Interviewer: The target is a phosphoesterase from Lachnospiraceae, possibly one domain of it: MKILVISDTHGRDRRMERVLKQELPVDQVIHCGDVEGRDGYLRRLVPGPCCIVGGNCDYDPKLPPSVAFNLAGHRFFVTHGHRQGVNFGMESLLRIARENQADIVCFGHTHRPVFEQQEGIWLCNPGSLTFPRQMGRAFTYLVLEVDQNGVRGEIREAE

The starting minibinder is: GTARFDALLAEFKRRAAAGEDLFDVLRQMEDQIGKLPDAVFENPDDPELSAARLKLVNDMYRAFVDQGLGEKADTIFKQLFGEELFAEILASQ

Folding the sequences together gives this model.
């Protein structure tokens, strides 16, 4: 199954549109928060399942702070990460992932791409399509390929 | 523009002088401080914003170093403000 993960678009649609045009169709789209009012537009562009959580810049009560679901034999936990202090360490994020029996955590907030495994949990941050903070400041997103046998991921760059 | 940088720096310095834990201060101010780098990223050629950002981050970083918190401060400052700005802070020491 192919999953597109994006985050921290901060109300700027152009790179998000380009990424969707290039990567769709996918089995799941995940937006890890700070969508800043563009969640309705994103849902209109995605014909299939689309999970969107609220970030620290999102004030819409209809955006859930987190979502958990099963897909392809894996337990996903999706949160923006600001409540877990992800700029200050991964301890709280890993704790809530374990509480939700997640083996895949998708998060944002740091504006830095991450794809790595800690304590049997895949930590997945697509970075930002708008305000990247890592060296080089590439606009990034994440593509996951998941099945019963494992998880593969690739941080990709958008222009 | 720069008034928000000056106000945040003044608040940080006041709380540091009051003896508060600098990591707790930084955590509590994270939302306000985090938005400032994004504004400068959108306005890369504004020298007044760039100077205000540099002063804010440098003066906060120096407060951590002065308390012997350098190694842990380096990690968090890179995380919050980006590696390129942090490299500028180190070069300006």
């Amino acid at each position: 199954m192919k999953i597109l993960v994006i985050s921290d678009t901060h109300g700027r649609d152009r790179r998000m549109e380009r990424v969707l045009k290039q990567e769709l169709p996918v089995d799941q789209v995940i937006h890890c928060g700070d969508v800043e009012g563009r969640d309705g537009y994103l849902r209109r562009l995605v014909p299939g399942p689309c999970c969107i959580v609220g970030g620290n810049c999102d004030y819409d009560p209809k955006l859930p702070p987190s979502v958990a679901f099963n897909l392809a034999g894996h337990r996903f936990f999706v949160t923006h990460g600001h409540r877990q202090g992800v700029n200050f360490g991964m301890e709280s994020l890993l704790r809530i992932a374990r509480e939700n029996q997640a083996d895949i955590v998708c998060f944002g907030h740091t504006h830095r791409p991450v794809f790595e495994q800690q304590e049997g949990i895949w930590l997945c941050n697509p970075g930002s399509l708008t305000f990247p903070r890592q060296m080089g400041r590439a606009f990034t997103y994440l593509v996951l390929e998941v099945d019963q046998n494992g998880v593969r991921g690739e941080i990709r760059e958008a222009e | 523009g720069t008034a928000r940088f000056d106000a945040l720096l003044a608040e940080f310095k006041r709380r540091a002088a009051a003896g508060e834990d600098l990591f707790d201060v930084l955590r509590q101010m994270e939302d306000q401080i985090g938005k400032l780098p994004d504004a400068v990223f959108e306005n890369p050629d504004d020298p007044e914003l760039s100077a205000a950002r540099l002063k804010l981050v440098n003066d906060m970083y120096r407060a951590f170093v002065d308390q012997g918190l350098g190694e842990k401060a380096d990690t968090i400052f890179k995380q919050l403000f980006g590696e390129e700005l942090f490299a500028e802070i180190l070069a300006s020491q």

Designer: All structures and binding outcomes here are computed predictions, not measurements.

Interviewer: The first trial changes the binder from E to D at position 30, in helix 2, and E to D at position 83, in helix 5. What happens?

Designer: A large predicted gain, and this becomes the template. D30 keeps the hydrogen bonds to target N87 and H109. D83 retains the salt bridge to target R112 and adds backbone hydrogen bonds with R133 and M135. The shorter acid may draw that loop closer, though neither mutation is tested alone.

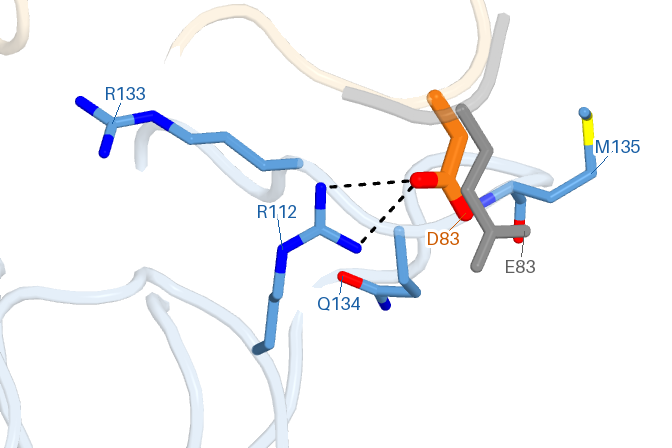
E to D at position 83 beside target R112, R133 and M135, with old side chains gray, new ones orange and target residues blue. In every panel, a dashed line is a polar contact in that particular model; the discussion ignores those that don't recur across predictions.

Interviewer: Next, E to T at position 42 and Q to E at position 79?

Designer: Predicted affinity falls sharply, and the complex cannot be modelled reliably. Binder E42, in helix 2, pairs with target R12, while Q79, in helix 4, hydrogen-bonds to target N87. Removing one charge or adding the other could be responsible.

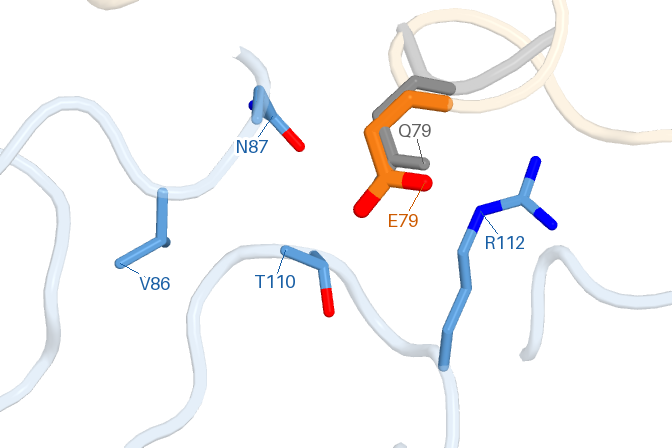
Q to E at position 79, near target N87 and R112.

Interviewer: And E to K at position 42 with E to A at position 84?

Designer: This is expected to be a weaker binder. K42 loses the salt bridge to target R12, and A84, in helix 5, only grazes target R137, formerly its ionic partner. Both arginines probably prefer an acid opposite them.

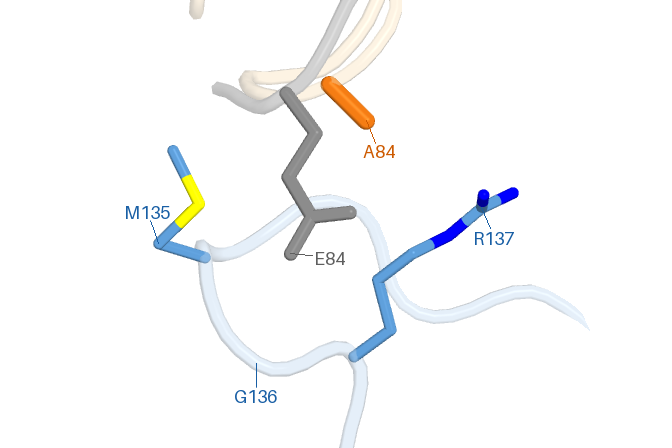
E to A at position 84, with target M135, G136 and R137.

Interviewer: What about D to L at position 83 alone?

Designer: A large predicted loss. Leucine still rests against target M135, but the R112 salt bridge and the hydrogen bonds to the loop disappear. Hydrophobic contact apparently cannot replace that polar network.

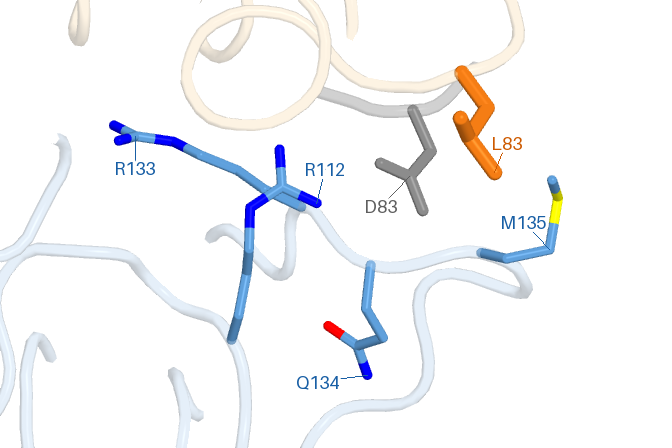
D to L at position 83, with target R112, R133 and M135.

Interviewer: Suppose we put D to Y at position 30 and L to Y at position 80.

Designer: That is far inferior by the score, with no dependable binding arrangement. In the template, D30 and helix 4's L80 both meet target N87 and F88. Two bulky rings may crowd that patch.

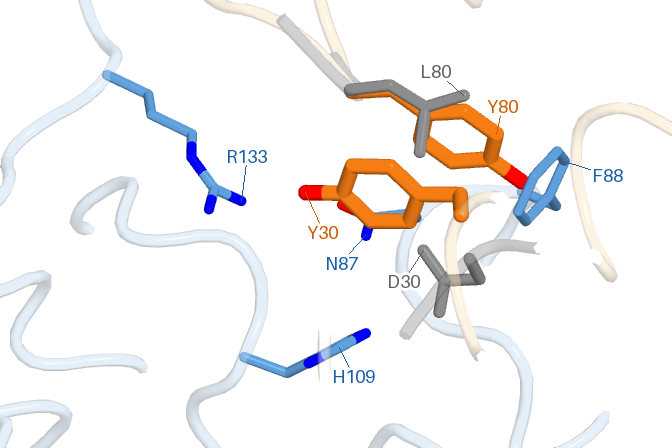
D to Y at position 30 and L to Y at position 80, overlaid on the earlier pose near target N87 and F88.

Interviewer: How does Q to N at position 79 fare?

Designer: Predicted affinity rises greatly, making this the template. Glutamine hydrogen-bonds to target N87; asparagine bonds to that residue's backbone and also to target R112. One carbon shorter, the amide seems well placed to link two target loops.

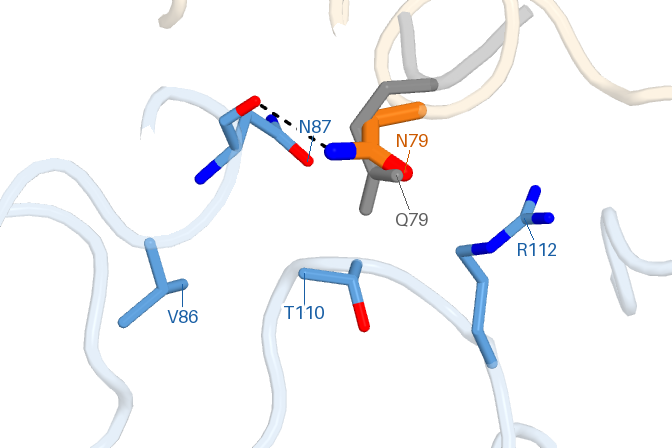
Q to N at position 79, with target N87 and R112.

Interviewer: Now R to V at position 27, K to T at position 35 and L to W at position 85?

Designer: The variant is expected to be a much weaker binder. In helix 2, V27 still touches target F88, but T35 loses lysine's hydrogen bond to target Y59 and most contact with C57, perhaps for lack of reach. W85, in helix 5, finds no lasting partner. Any of them could contribute.

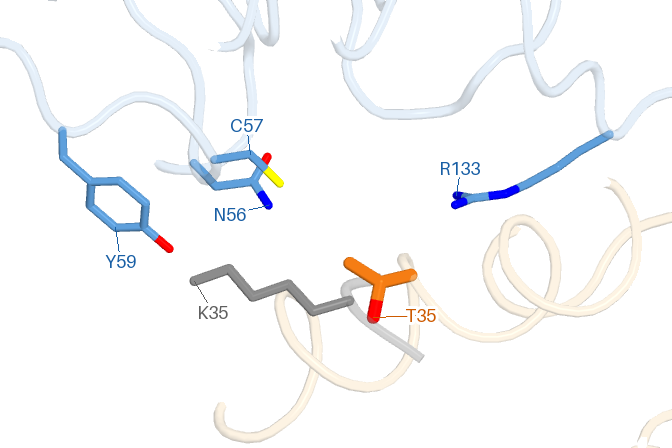
K to T at position 35, near target C57 and Y59.

Interviewer: Take E to D at position 42, N to V at position 79 and E to D at position 84.

Designer: Together they give a large predicted loss. D42 keeps its bridge to target R12, but valine's side chain cannot make N79's hydrogen bonds. D84 loses the bridge to target R137 and the bond to G136's backbone, so shortening an acid may cost needed reach.

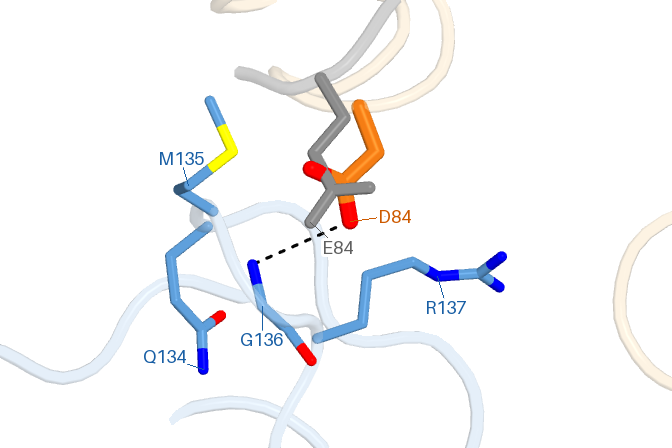
E to D at position 84, with target G136 and R137.

Interviewer: What does K to D at position 78, in helix 4, do?

Designer: Predicted affinity falls. Either residue hydrogen-bonds to target R112 through its backbone, so the contacts don't explain this. Aspartate's poor helix-forming tendency is one possibility.

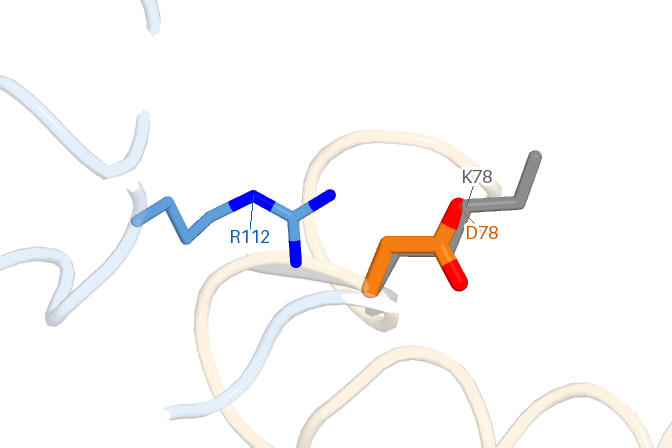
K to D at position 78, beside target R112.

Interviewer: And R to G at position 27 with E to Q at position 84?

Designer: By the score, far inferior. Glycine gives up most of arginine's contact with target F88 and may loosen the helix. Q84 still lies against target R137, but the neutral amide forms no salt bridge, and the G136 bond goes too.

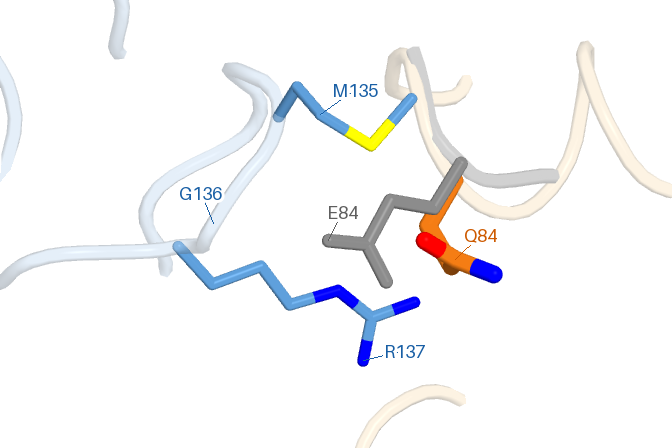
E to Q at position 84, with target G136 and R137.

Interviewer: What of P to A at position 37 and A to L at position 39, both in helix 2?

Designer: A predicted gain, and the template takes both. Neither original residue holds the target; A37 now just brushes target R133, and L39 stays clear. However, binder G34 gains a backbone hydrogen bond to R133, and binder D38 a salt bridge to it. Replacing proline may let this stretch settle differently, though the pair shares the credit.

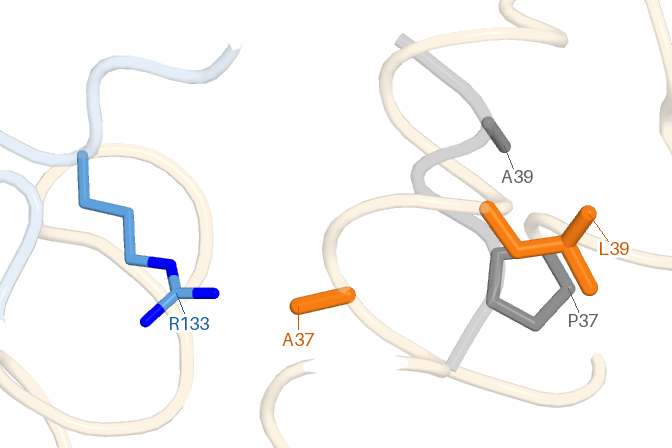
P to A at position 37 and A to L at position 39 near target R133, with the old binder overlaid on the new pose.

Interviewer: Then F to V at position 41 and N to Q at position 79?

Designer: Predicted affinity drops steeply. The ring of F41, in helix 2, contacts target F131, P132, R137 and F139, whereas valine reaches only F131. Q79 loses the bond to target R112, consistent with the earlier preference for asparagine.

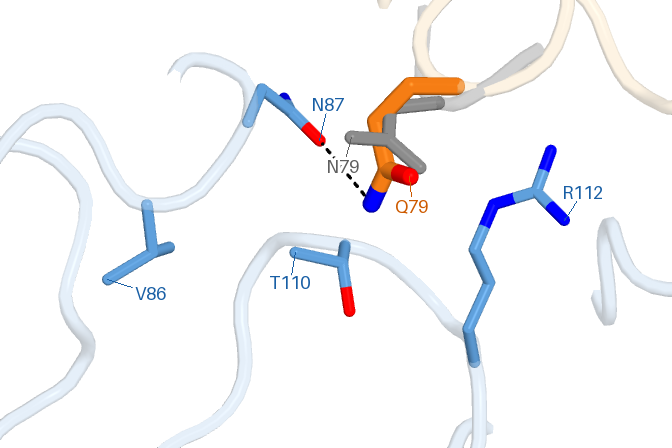
N to Q at position 79, near target N87 and R112.

Interviewer: Consider V to A at position 57, T to Q at position 75 and L to V at position 85.

Designer: This is expected to be a stronger binder and becomes the template. Q75, in helix 4, makes only glancing contact with target R112. Positions 57, in helix 3, and 85 have no steady target partner before or after, leaving the gain largely unexplained.

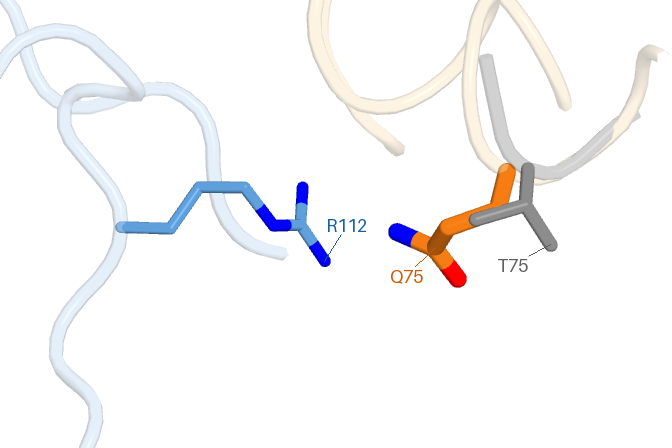
T to Q at position 75, beside target R112.

Interviewer: How about R to M at position 27, A to T at position 37 and F to D at position 41?

Designer: The predicted loss is large. M27 moves from target F88 to R83 and G85, while T37 still skims R133. D41 keeps only target F131, and an acid probably suits that largely hydrophobic patch poorly. Helix 2 also loses hydrogen bonds to target N56, Y59 and R133.

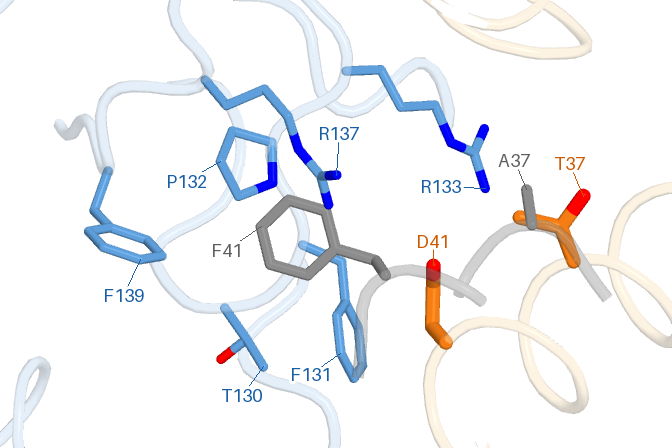
F to D at position 41 and A to T at position 37, with target F131, P132, R133 and F139.

Interviewer: Next, R to K at position 27, D to E at position 83 and S to A at position 92?

Designer: Inferior by the score. K27 preserves contact with target F88, and position 92, in helix 5, stays off the interface. E83 keeps the bridge to target R112 but loses its hold on R133, Q134 and M135, hinting that length matters alongside charge.

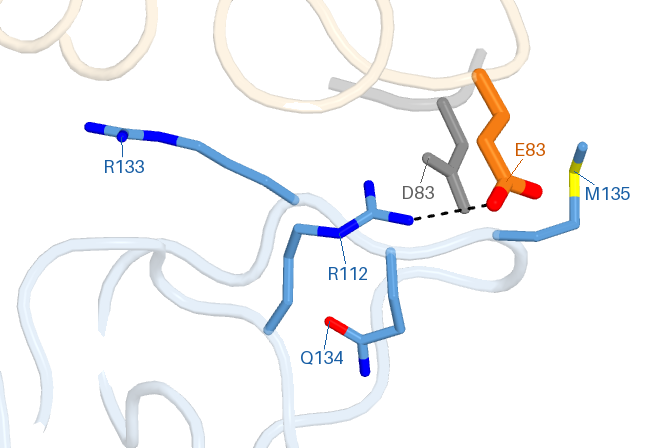
D to E at position 83, with target R112, R133 and M135.

Interviewer: And D to L at position 30 with K to L at position 78?

Designer: Predicted affinity falls a long way, and no trustworthy complex emerges. Leucine cannot reproduce D30's hydrogen bonds to target N87 and H109, a plausible cause. K78 only grazes target R112 in this template, but its replacement may matter too.

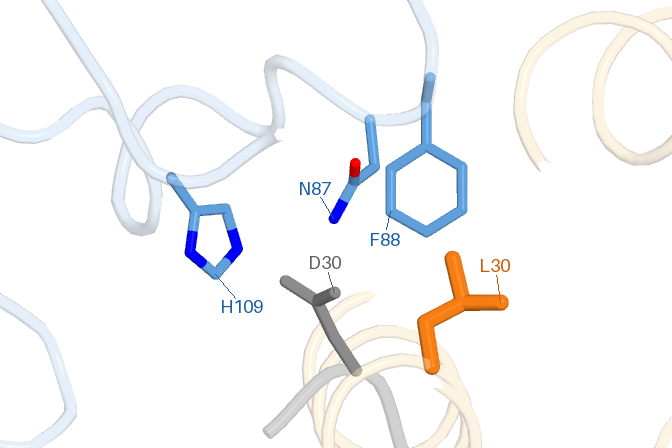
D to L at position 30, near target N87, F88 and H109.

Interviewer: What follows from D to E at position 30 and F to L at position 41?

Designer: A much weaker binder is expected. E30 keeps both hydrogen bonds, but L41 touches only target F131, and bonds to target N56 and R133 vanish elsewhere. The longer acid may displace helix 2, or the missing ring may leave it poorly anchored.

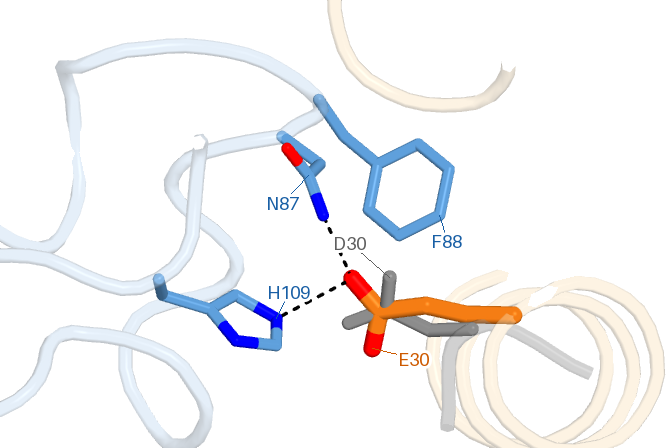
D to E at position 30, with target N87, F88 and H109.

Interviewer: And L to K at position 26 with D to Y at position 38, both in helix 2?

Designer: A large predicted loss. K26 still meets target F88, but brings a charge to a hydrophobic contact. Y38 gives up target F131 and the R133 salt bridge to lie against target E36. Bonds to target N56 and R133 also go elsewhere, suggesting the helix shifts.

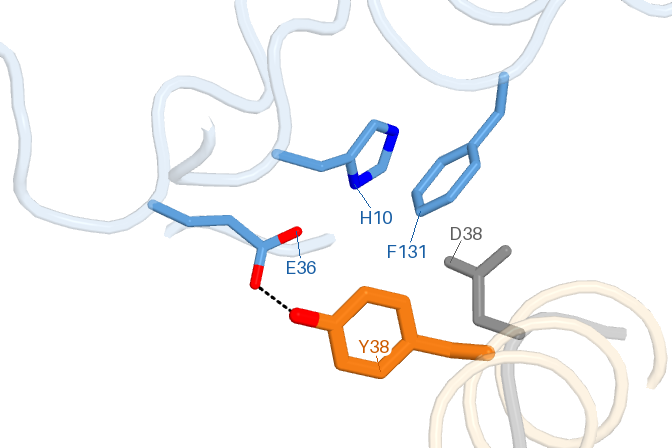
D to Y at position 38 near target H10, E36 and F131, with the old binder overlaid on the new pose.

Interviewer: Which design is best overall?

Designer: The template from trial 13, far superior to the start by the score and with a confidently modelled interface. It carries D30, A37, L39, A57, Q75, N79, D83 and V85: GTARFDALLAEFKRRAAAGEDLFDVLRQMDDQIGKLADLVFENPDDPELSAARLKLANDMYRAFVDQGLGEKADQIFKNLFGDEVFAEILASQ

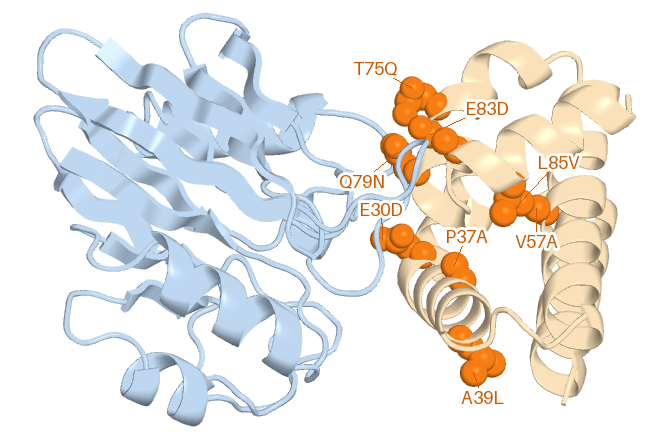
The final complex, with the target pale blue, the binder pale orange and changed side chains as orange spheres.

Interviewer: So what does this target want from a binder?

Designer: The predictions favor acids facing its arginines: binder D38 at R133, E42 at R12, D83 at R112 and E84 at R137. Length seems to matter, with short polar residues at binder positions 30, 79 and 83 but the longer glutamate at 84. Binder N79, linking target N87 and R112, is the clearest single gain.

They also favor keeping binder F41's ring against target F131, P132 and F139, and binder L26, R27, I76 and L80 around target F88. Binder D31 and K35 add hydrogen bonds to target N56 and Y59.

Avoid hydrophobic replacements at 30, 79 and 83, smaller side chains at 41, aspartate at 78 and removal of the interface acids. Much of this rests on combined mutations, so the preferences at 78, 79 and 83, tested singly, are the firmest.